The target, a DUF4258 domain-containing protein from Sphingomonadaceae, poses a problem of mixed chemistry. The site is rich in acidic side chains, with arginines and a few hydrophobic residues among them, spread across helix, strand and loop. A binder has to satisfy those charges while finding surface to pack against. None of the nanobodies described here has been made or assayed, so their structures and binding outcomes are all computed.

Target sequence: MIGTHYAVNAPMTNHALCRQQQRSIPQAVIDALLDFGERRPAGDGAESVYFTKRTWRRFASYVGVAVKGFERYRSCYVIEARDGTIVTAAFRH

Starting nanobody: QVQLVEYGGGSVQAGGYLRLSCVASGSISGLRYMGWYRQAPGKERELVASIRSNGYTYYADSVKGRFTISRDNAKNTVYLQMNSLKPEDTAVYYCAAIPRLGTNVKYWGQGTQVTVSS

Structure prediction before any mutation:
């Protein structure tokens, strides 16, 4: 349906690699990170959002056995701009 | 689809207060982010404050300590309490939202004017 009507000539980011990783990470994982994840400043008003042992445990408790389908994404994080835009969704090294 | 309507704008003297409301039609539970933005004449629209579905909030430095964003899920409403208003807060204020499946703002209100006189 869309394109990203501002990604063509003035992308919200210049990180094509980050967009490729975002496409490989399910939106449900991003939603879980935003709802449960720990947040740390990442510069320029953005925040890094990621699972710790504690926040993963809270998430797992919330979804129950369904968490098994999420385990490979436990190392994922997002960078959220101050306006809520998801700038990056990627795996931690 | 979600429609957002802002209420509560108006004119006040410097040092005064206003409370803005943003009422969402449809289910607010499908929104992971709601925010207040403002745009003064000749300037770009800027984020003022935002609130996530889990209650996490964010404030621009220029309003921190003076403005408070809050959410009432039962009323499908987000509020912006604006205290200690200054002439530079004069702008059209817009409510905005990101749905759970979205990566950026998808819904905008039509805006409400706030004017602060010195």
């Amino acid at each position: 349906m869309i394109g990203t009507h501002y990604a063509v000539n003035a992308p919200m980011t210049n990180h094509a690699l980050c967009r490729q990783q975002q496409r490989s990470i399910p939106q449900a994982v991003i939603d879980a990170l935003l709802d449960f994840g720990e947040r740390r400043p990442a510069g320029d008003g953005a925040e890094s959002v990621y699972f710790t042992k504690r926040t993963w445990r809270r998430f797992a408790s919330y979804v129950g056995v369904a968490v098994k389908g999420f385990e490979r994404y436990r190392s994922c994080y997002v960078i959220e701009a101050r306006d809520g835009t998801i700038v990056t969704a990627a795996f931690r090294h | 689809q979600v429609q957002l309507v802002e209420y509560g704008g108006g004119s006040v003297q410097a040092g005064g207060y206003l409370r803005l409301s943003c009422v969402a039609s449809g289910s607010i539970s499908g929104l992971r982010y709601m925010g207040w933005y403002r745009q003064a004449p000749g300037k770009e629209r800027e984020l003022v404050a935002s609130i996530r579905s889990n209650g996490y909030t964010y404030y621009a430095d220029s309003v921190k300590g003076r403005f408070t964003i809050s959410r009432d899920n039962a009323k499908n409403t987000v509020y912006l309490q604006m205290n200690s208003l200054k002439p530079e807060d004069t702008a059209v204020y817009y409510c905005a939202a990101i749905p759970r499946l979205g990566t950026n703002v998808k819904y905008w209100g039509q805006g409400t004017q706030v004017t602060v006189s010195s």

Numbering is sequential along each chain and follows no antibody scheme. Every substitution is made in the binder and compared with the current lead, initially the starting nanobody.

## Round 1: K106H

K106H, in CDR3, has a positive predicted effect and becomes the current lead. The lysine makes no lasting contact, whereas histidine rests against the target's Asp83 and hydrogen-bonds to its backbone. A compact, polar ring seems to suit this loop better than a long, flexible chain.

Nearby contacts adjust too. The binder's Arg52 gains a salt bridge to the target's Glu47, while its Asn54 and Thr103 lose hydrogen bonds to the backbone of the target's Leu34 and Ile86, respectively.

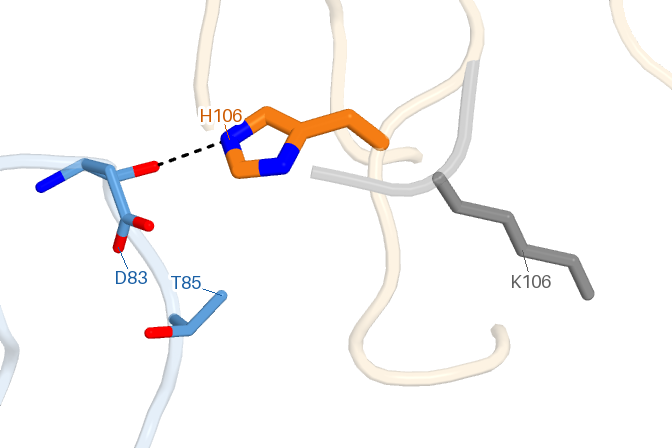
K106H near the target's Asp83 and Thr85, with the old binder laid onto the new pose, the old side chain gray, the new one orange and target residues blue. Dashes in these pictures mark polar contacts in a single prediction; a bond that most other predictions lack is treated as absent in the text.

## Round 2: Y33N

For Y33N, in CDR1, the predicted effect is strongly negative. Tyr33 lies against the target's Asp83 and Gly84, and with asparagine there is no reliable model of the complex. Glycine has no side chain and leaves the loop's backbone exposed, so a broad ring probably covers it in a way that a small amide cannot.

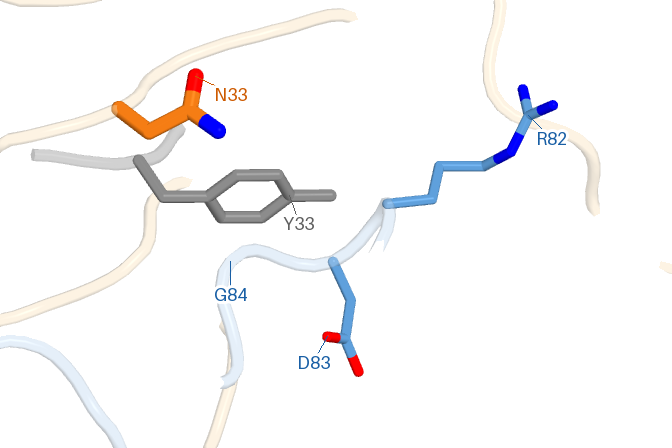
Y33N with the target's Arg82, Asp83 and Gly84.

## Round 3: I98S

I98S, in CDR3, gives a large negative predicted effect. Ile98 packs against Gly84 and Thr85 in the same target loop, but the serine variant cannot be placed with confidence. The likely cost is the loss of hydrophobic bulk.

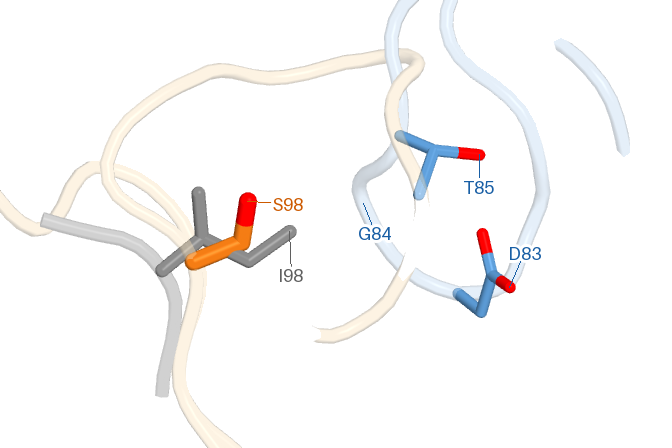
I98S laid onto the earlier design's pose, with the target's Asp83, Gly84 and Thr85.

## Round 4: I98T

The predicted effect of I98T is also strongly negative. Threonine keeps isoleucine's branched shape but is shorter and carries a hydroxyl, and the binding mode again becomes uncertain. Branching alone seems insufficient: covering the target's Gly84 and Thr85 probably takes a larger nonpolar side chain.

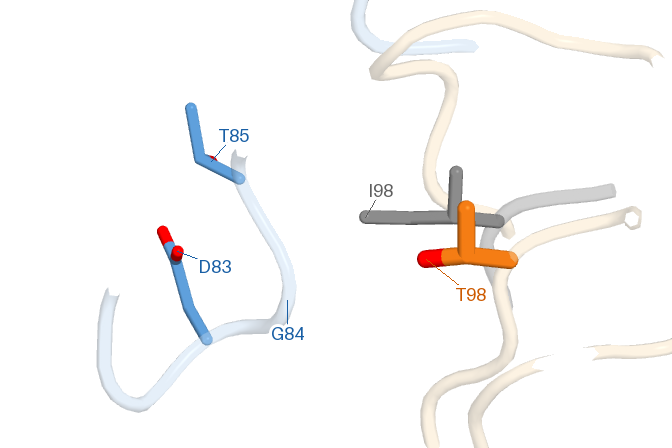
I98T beside the target's Asp83, Gly84 and Thr85.

## Round 5: Y33A

With Y33A, the predicted effect is sharply negative. A methyl group replaces the ring that lay over the target's Asp83 and Gly84, and no dependable pose emerges. Since a small polar residue and a small nonpolar one fare alike, the missing ring is the likelier cause than polarity.

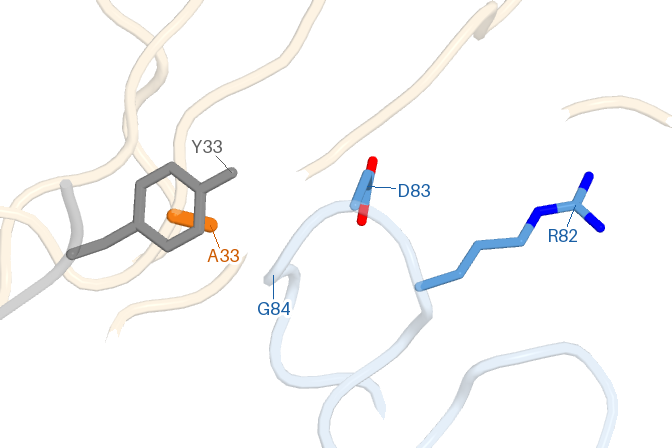
Y33A beside the target's Arg82, Asp83 and Gly84.

## Round 6: T103Y

T103Y, in CDR3, yields a positive predicted effect and joins K106H in the current lead. Thr103 has no stable contact at this stage, while the longer tyrosine reaches Gln27 on a target helix. The added packing plausibly outweighs the contact that the binder's Ile98 loses with the target's Thr85.

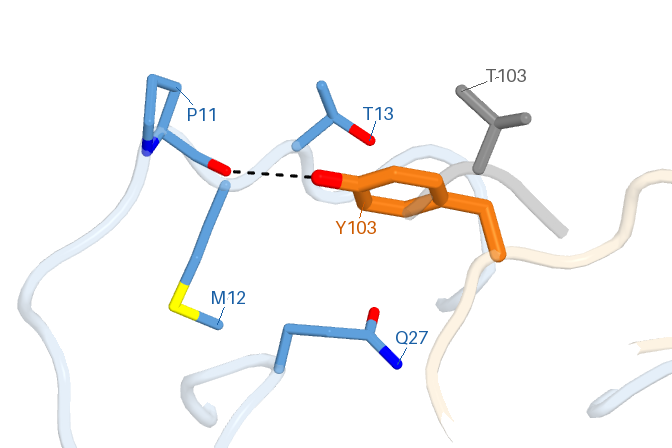
T103Y with the target's Pro11, Met12, Thr13 and Gln27.

## Round 7: H106F

The predicted effect of H106F is negative by a wide margin. Phenylalanine cannot reproduce histidine's hydrogen bond to the backbone of the target's Asp83, and the complex is no longer modelled convincingly. Lysine also lacked that bond yet was tolerated, so a larger, wholly nonpolar ring beside an acidic residue may carry a cost of its own.

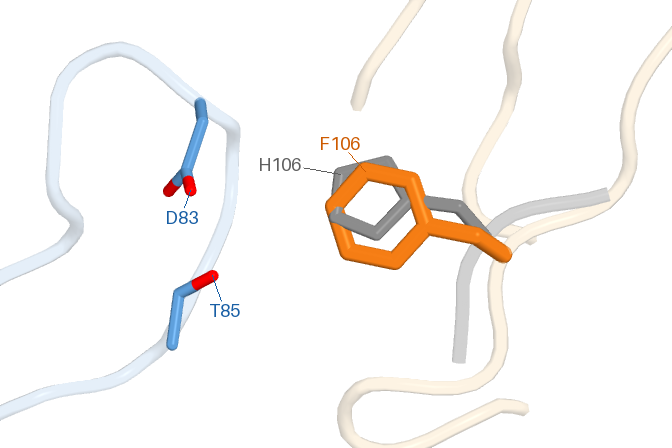
H106F laid onto the earlier design's pose, with the target's Asp83 and Thr85.

## Round 8: Y33K

Y33K produces a strongly negative predicted effect. A positive charge might look attractive near the target's Asp83, but the variant has no trustworthy pose. Lysine's flexible chain apparently cannot replace a flat face against Asp83 and Gly84.

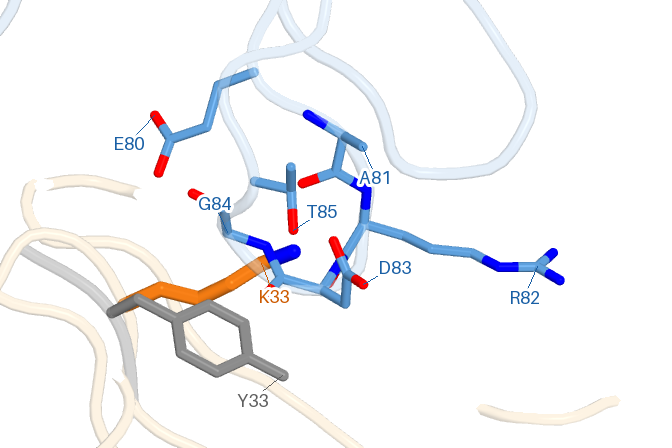
Y33K laid onto the earlier design's pose, with the target's Glu80 through Thr85.

## Round 9: G102L

For G102L, in CDR3, the predicted effect is negative. Gly102 only grazes the target's Gln27, leucine finds no lasting partner, and the binder shifts. The contacts explain little, though glycine may allow a loop shape that leucine disfavors.

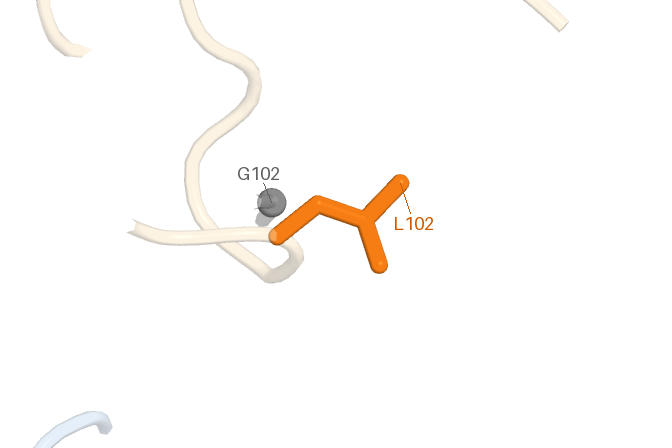
G102L, with no target residue close enough to be drawn.

## Round 10: N104P

N104P, in CDR3, has a negative predicted effect. Asn104 packs against the target's Thr85 and hydrogen-bonds to the backbone of Ile86, whereas proline holds neither contact. The binder's Arg32 and Tyr103 also lose their packing on the target's Ile86 and Gln27, respectively. Proline has no hydrogen-bond donor and constrains the chain, which could account for both the local and the wider losses.

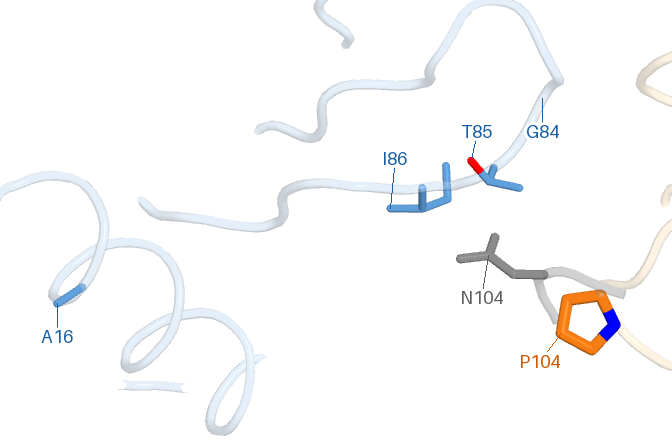
N104P with the target's Ala16, Gly84, Thr85 and Ile86.

## Round 11: R32Y

R32Y, in CDR1, brings a large positive predicted effect and is carried into the current lead. On the target, Arg32 packs against Leu34 and Ile86, forms a salt bridge with Glu80 and hydrogen-bonds to the Gly84 backbone. Tyrosine instead packs against Leu34 and Glu80 and hydrogen-bonds to both Arg39 and Glu80. Its hydroxyl can donate and accept, which may suit these opposite charges better than another positive group does.

The pose moves as well. The binder's Arg100 gains a salt bridge to the target's Asp31, and its Asn54 recovers the bond to the Leu34 backbone. In exchange, the binder's Arg52 loses its bridge to Glu47 and its Ser50 loses a bond to the target's Arg82 backbone. The benefit may reflect this whole rearrangement.

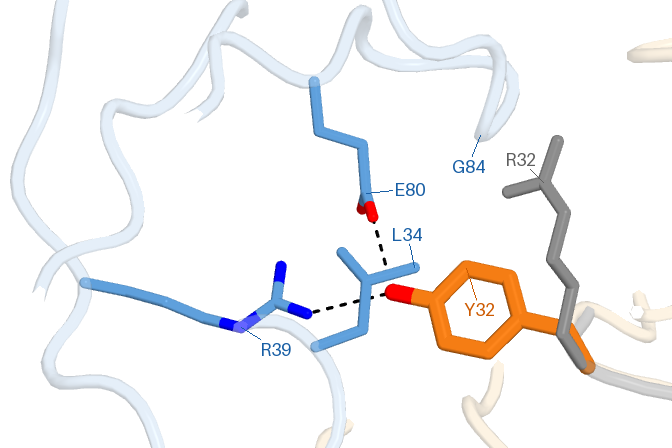
R32Y with the target's Leu34, Arg39, Glu80 and Gly84, the old binder laid onto the new pose.

## Round 12: R52L

With R52L, in CDR2, the predicted effect is heavily negative. Arg52 forms a salt bridge with the target's Glu80 while sitting close to the like charge of Arg39. Leucine removes both attraction and repulsion, and leaves the pose unresolved. The salt bridge appears to be worth more than the repulsion costs.

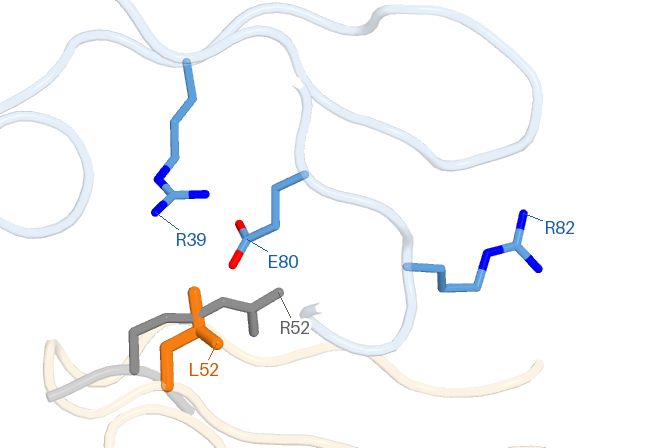
R52L with the target's Arg39, Glu80 and Arg82.

## Round 13: Y33F

The predicted effect of Y33F is essentially neutral, and the current lead keeps tyrosine. Phenylalanine covers the target's Asp83 and Gly84 just as tyrosine does. Set beside asparagine, alanine and lysine, it suggests that the aromatic ring matters here and the hydroxyl is dispensable.

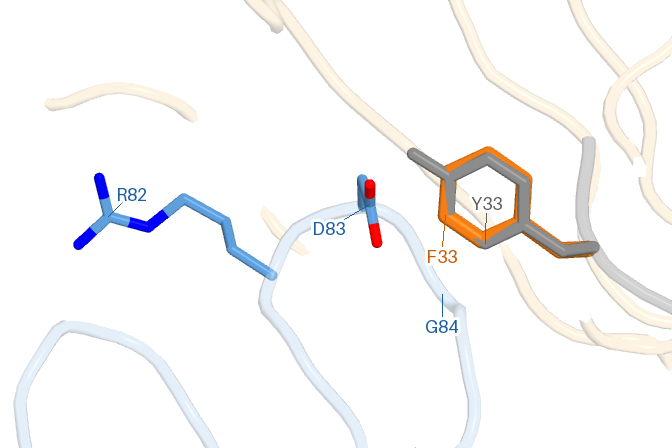
Y33F with the target's Arg82, Asp83 and Gly84.

## Round 14: N104R

N104R gives a negative predicted effect. Arginine reaches the target's Asp31 to form a salt bridge, but gives up asparagine's packing on Thr85 and Ile86 and its bond to the Ile86 backbone, and the binder moves. As with proline, losing hold of this loop is the probable cost, and a new charge pair does not repay it.

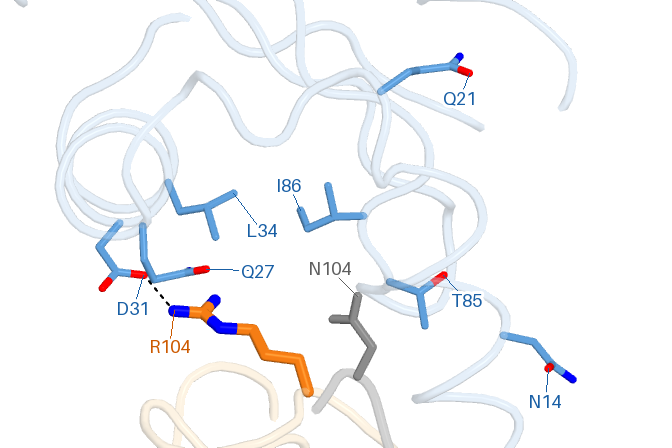
N104R with target residues including Asp31, Thr85 and Ile86.

## Round 15: L101G

For L101G, in CDR3, the predicted effect is about neutral, so the current lead is unchanged. Leu101 has no persistent contact, and glycine merely brushes the target's Gln27 and Asp31. As the pose shifts, the binder's Tyr103 gains a backbone-to-backbone hydrogen bond with the target's Ile86, while Asn104 loses its bond there and His106 leaves the target's Asp83. The changes seem to balance, suggesting that those bonds matter less in this altered pose.

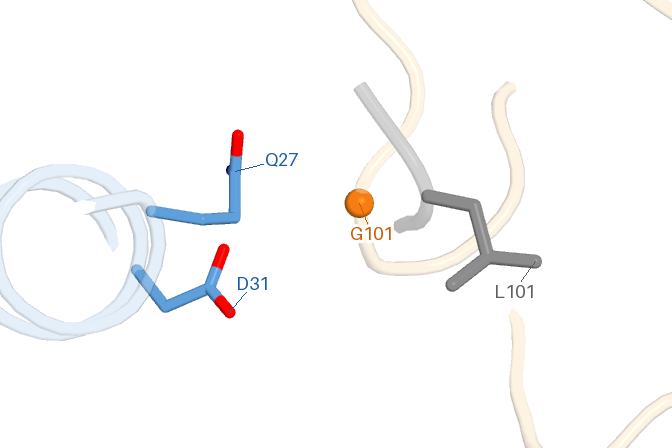
L101G with the target's Gln27 and Asp31.

## Round 16: I28L

I28L, in CDR1, has a negligible predicted effect and is not kept. Neither isoleucine nor leucine engages the target consistently, so little change is expected from exchanging these isomers.

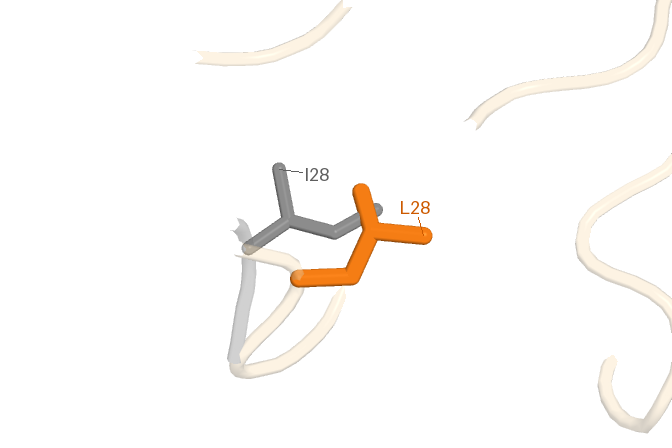
I28L, with no target residue near enough to be drawn.

## What this target asks of a binder

The best design overall combines K106H, T103Y and R32Y. Its predicted binding is far better than that of the starting nanobody, and its interface is modelled with confidence.

Final nanobody: QVQLVEYGGGSVQAGGYLRLSCVASGSISGLYYMGWYRQAPGKERELVASIRSNGYTYYADSVKGRFTISRDNAKNTVYLQMNSLKPEDTAVYYCAAIPRLGYNVHYWGQGTQVTVSS

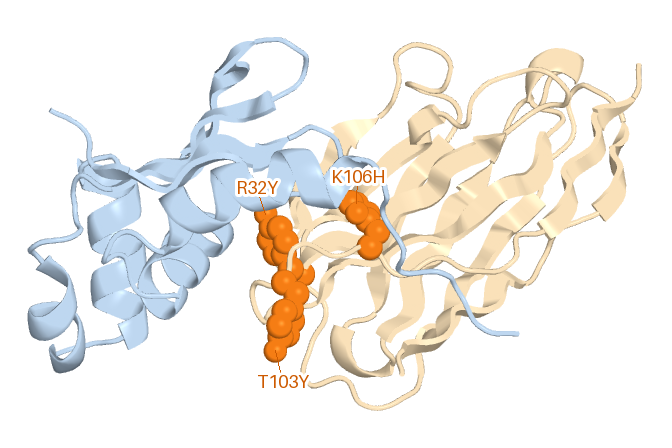
The whole final complex, with the target pale blue, the binder pale orange and side chains that differ from the start as orange spheres.

The predictions favor close coverage of the target's loop from Asp83 to Ile86. On the binder, that means an aromatic ring at 33, hydrophobic isoleucine at 98, and polar side chains that can bond to the target's backbone: asparagine at 104 and histidine at 106. Tyrosine is also favored at 103, although its contact with the target's Gln27 does not persist in the final model.

At the target's Arg39 and Glu80, the predictions favor the binder's Tyr32 bonding to both and its Arg52 pairing with the glutamate. Other modelled contacts were never probed by substitution: the binder's Arg100 with Asp31 and Asp35, Asn54 with Leu34 and Asp35, Tyr56 with Arg39 and Glu47, and Leu47 and Tyr58 with Arg82.

The predictions argue against removing the ring at binder position 33, small polar residues at 98, and placing leucine at 52 or 102, proline at 104 or phenylalanine at 106. They also discourage adding positive charge simply because the site is acidic, since lysine at 33 and arginine at 104 both fare worse than the neutral residues they replace.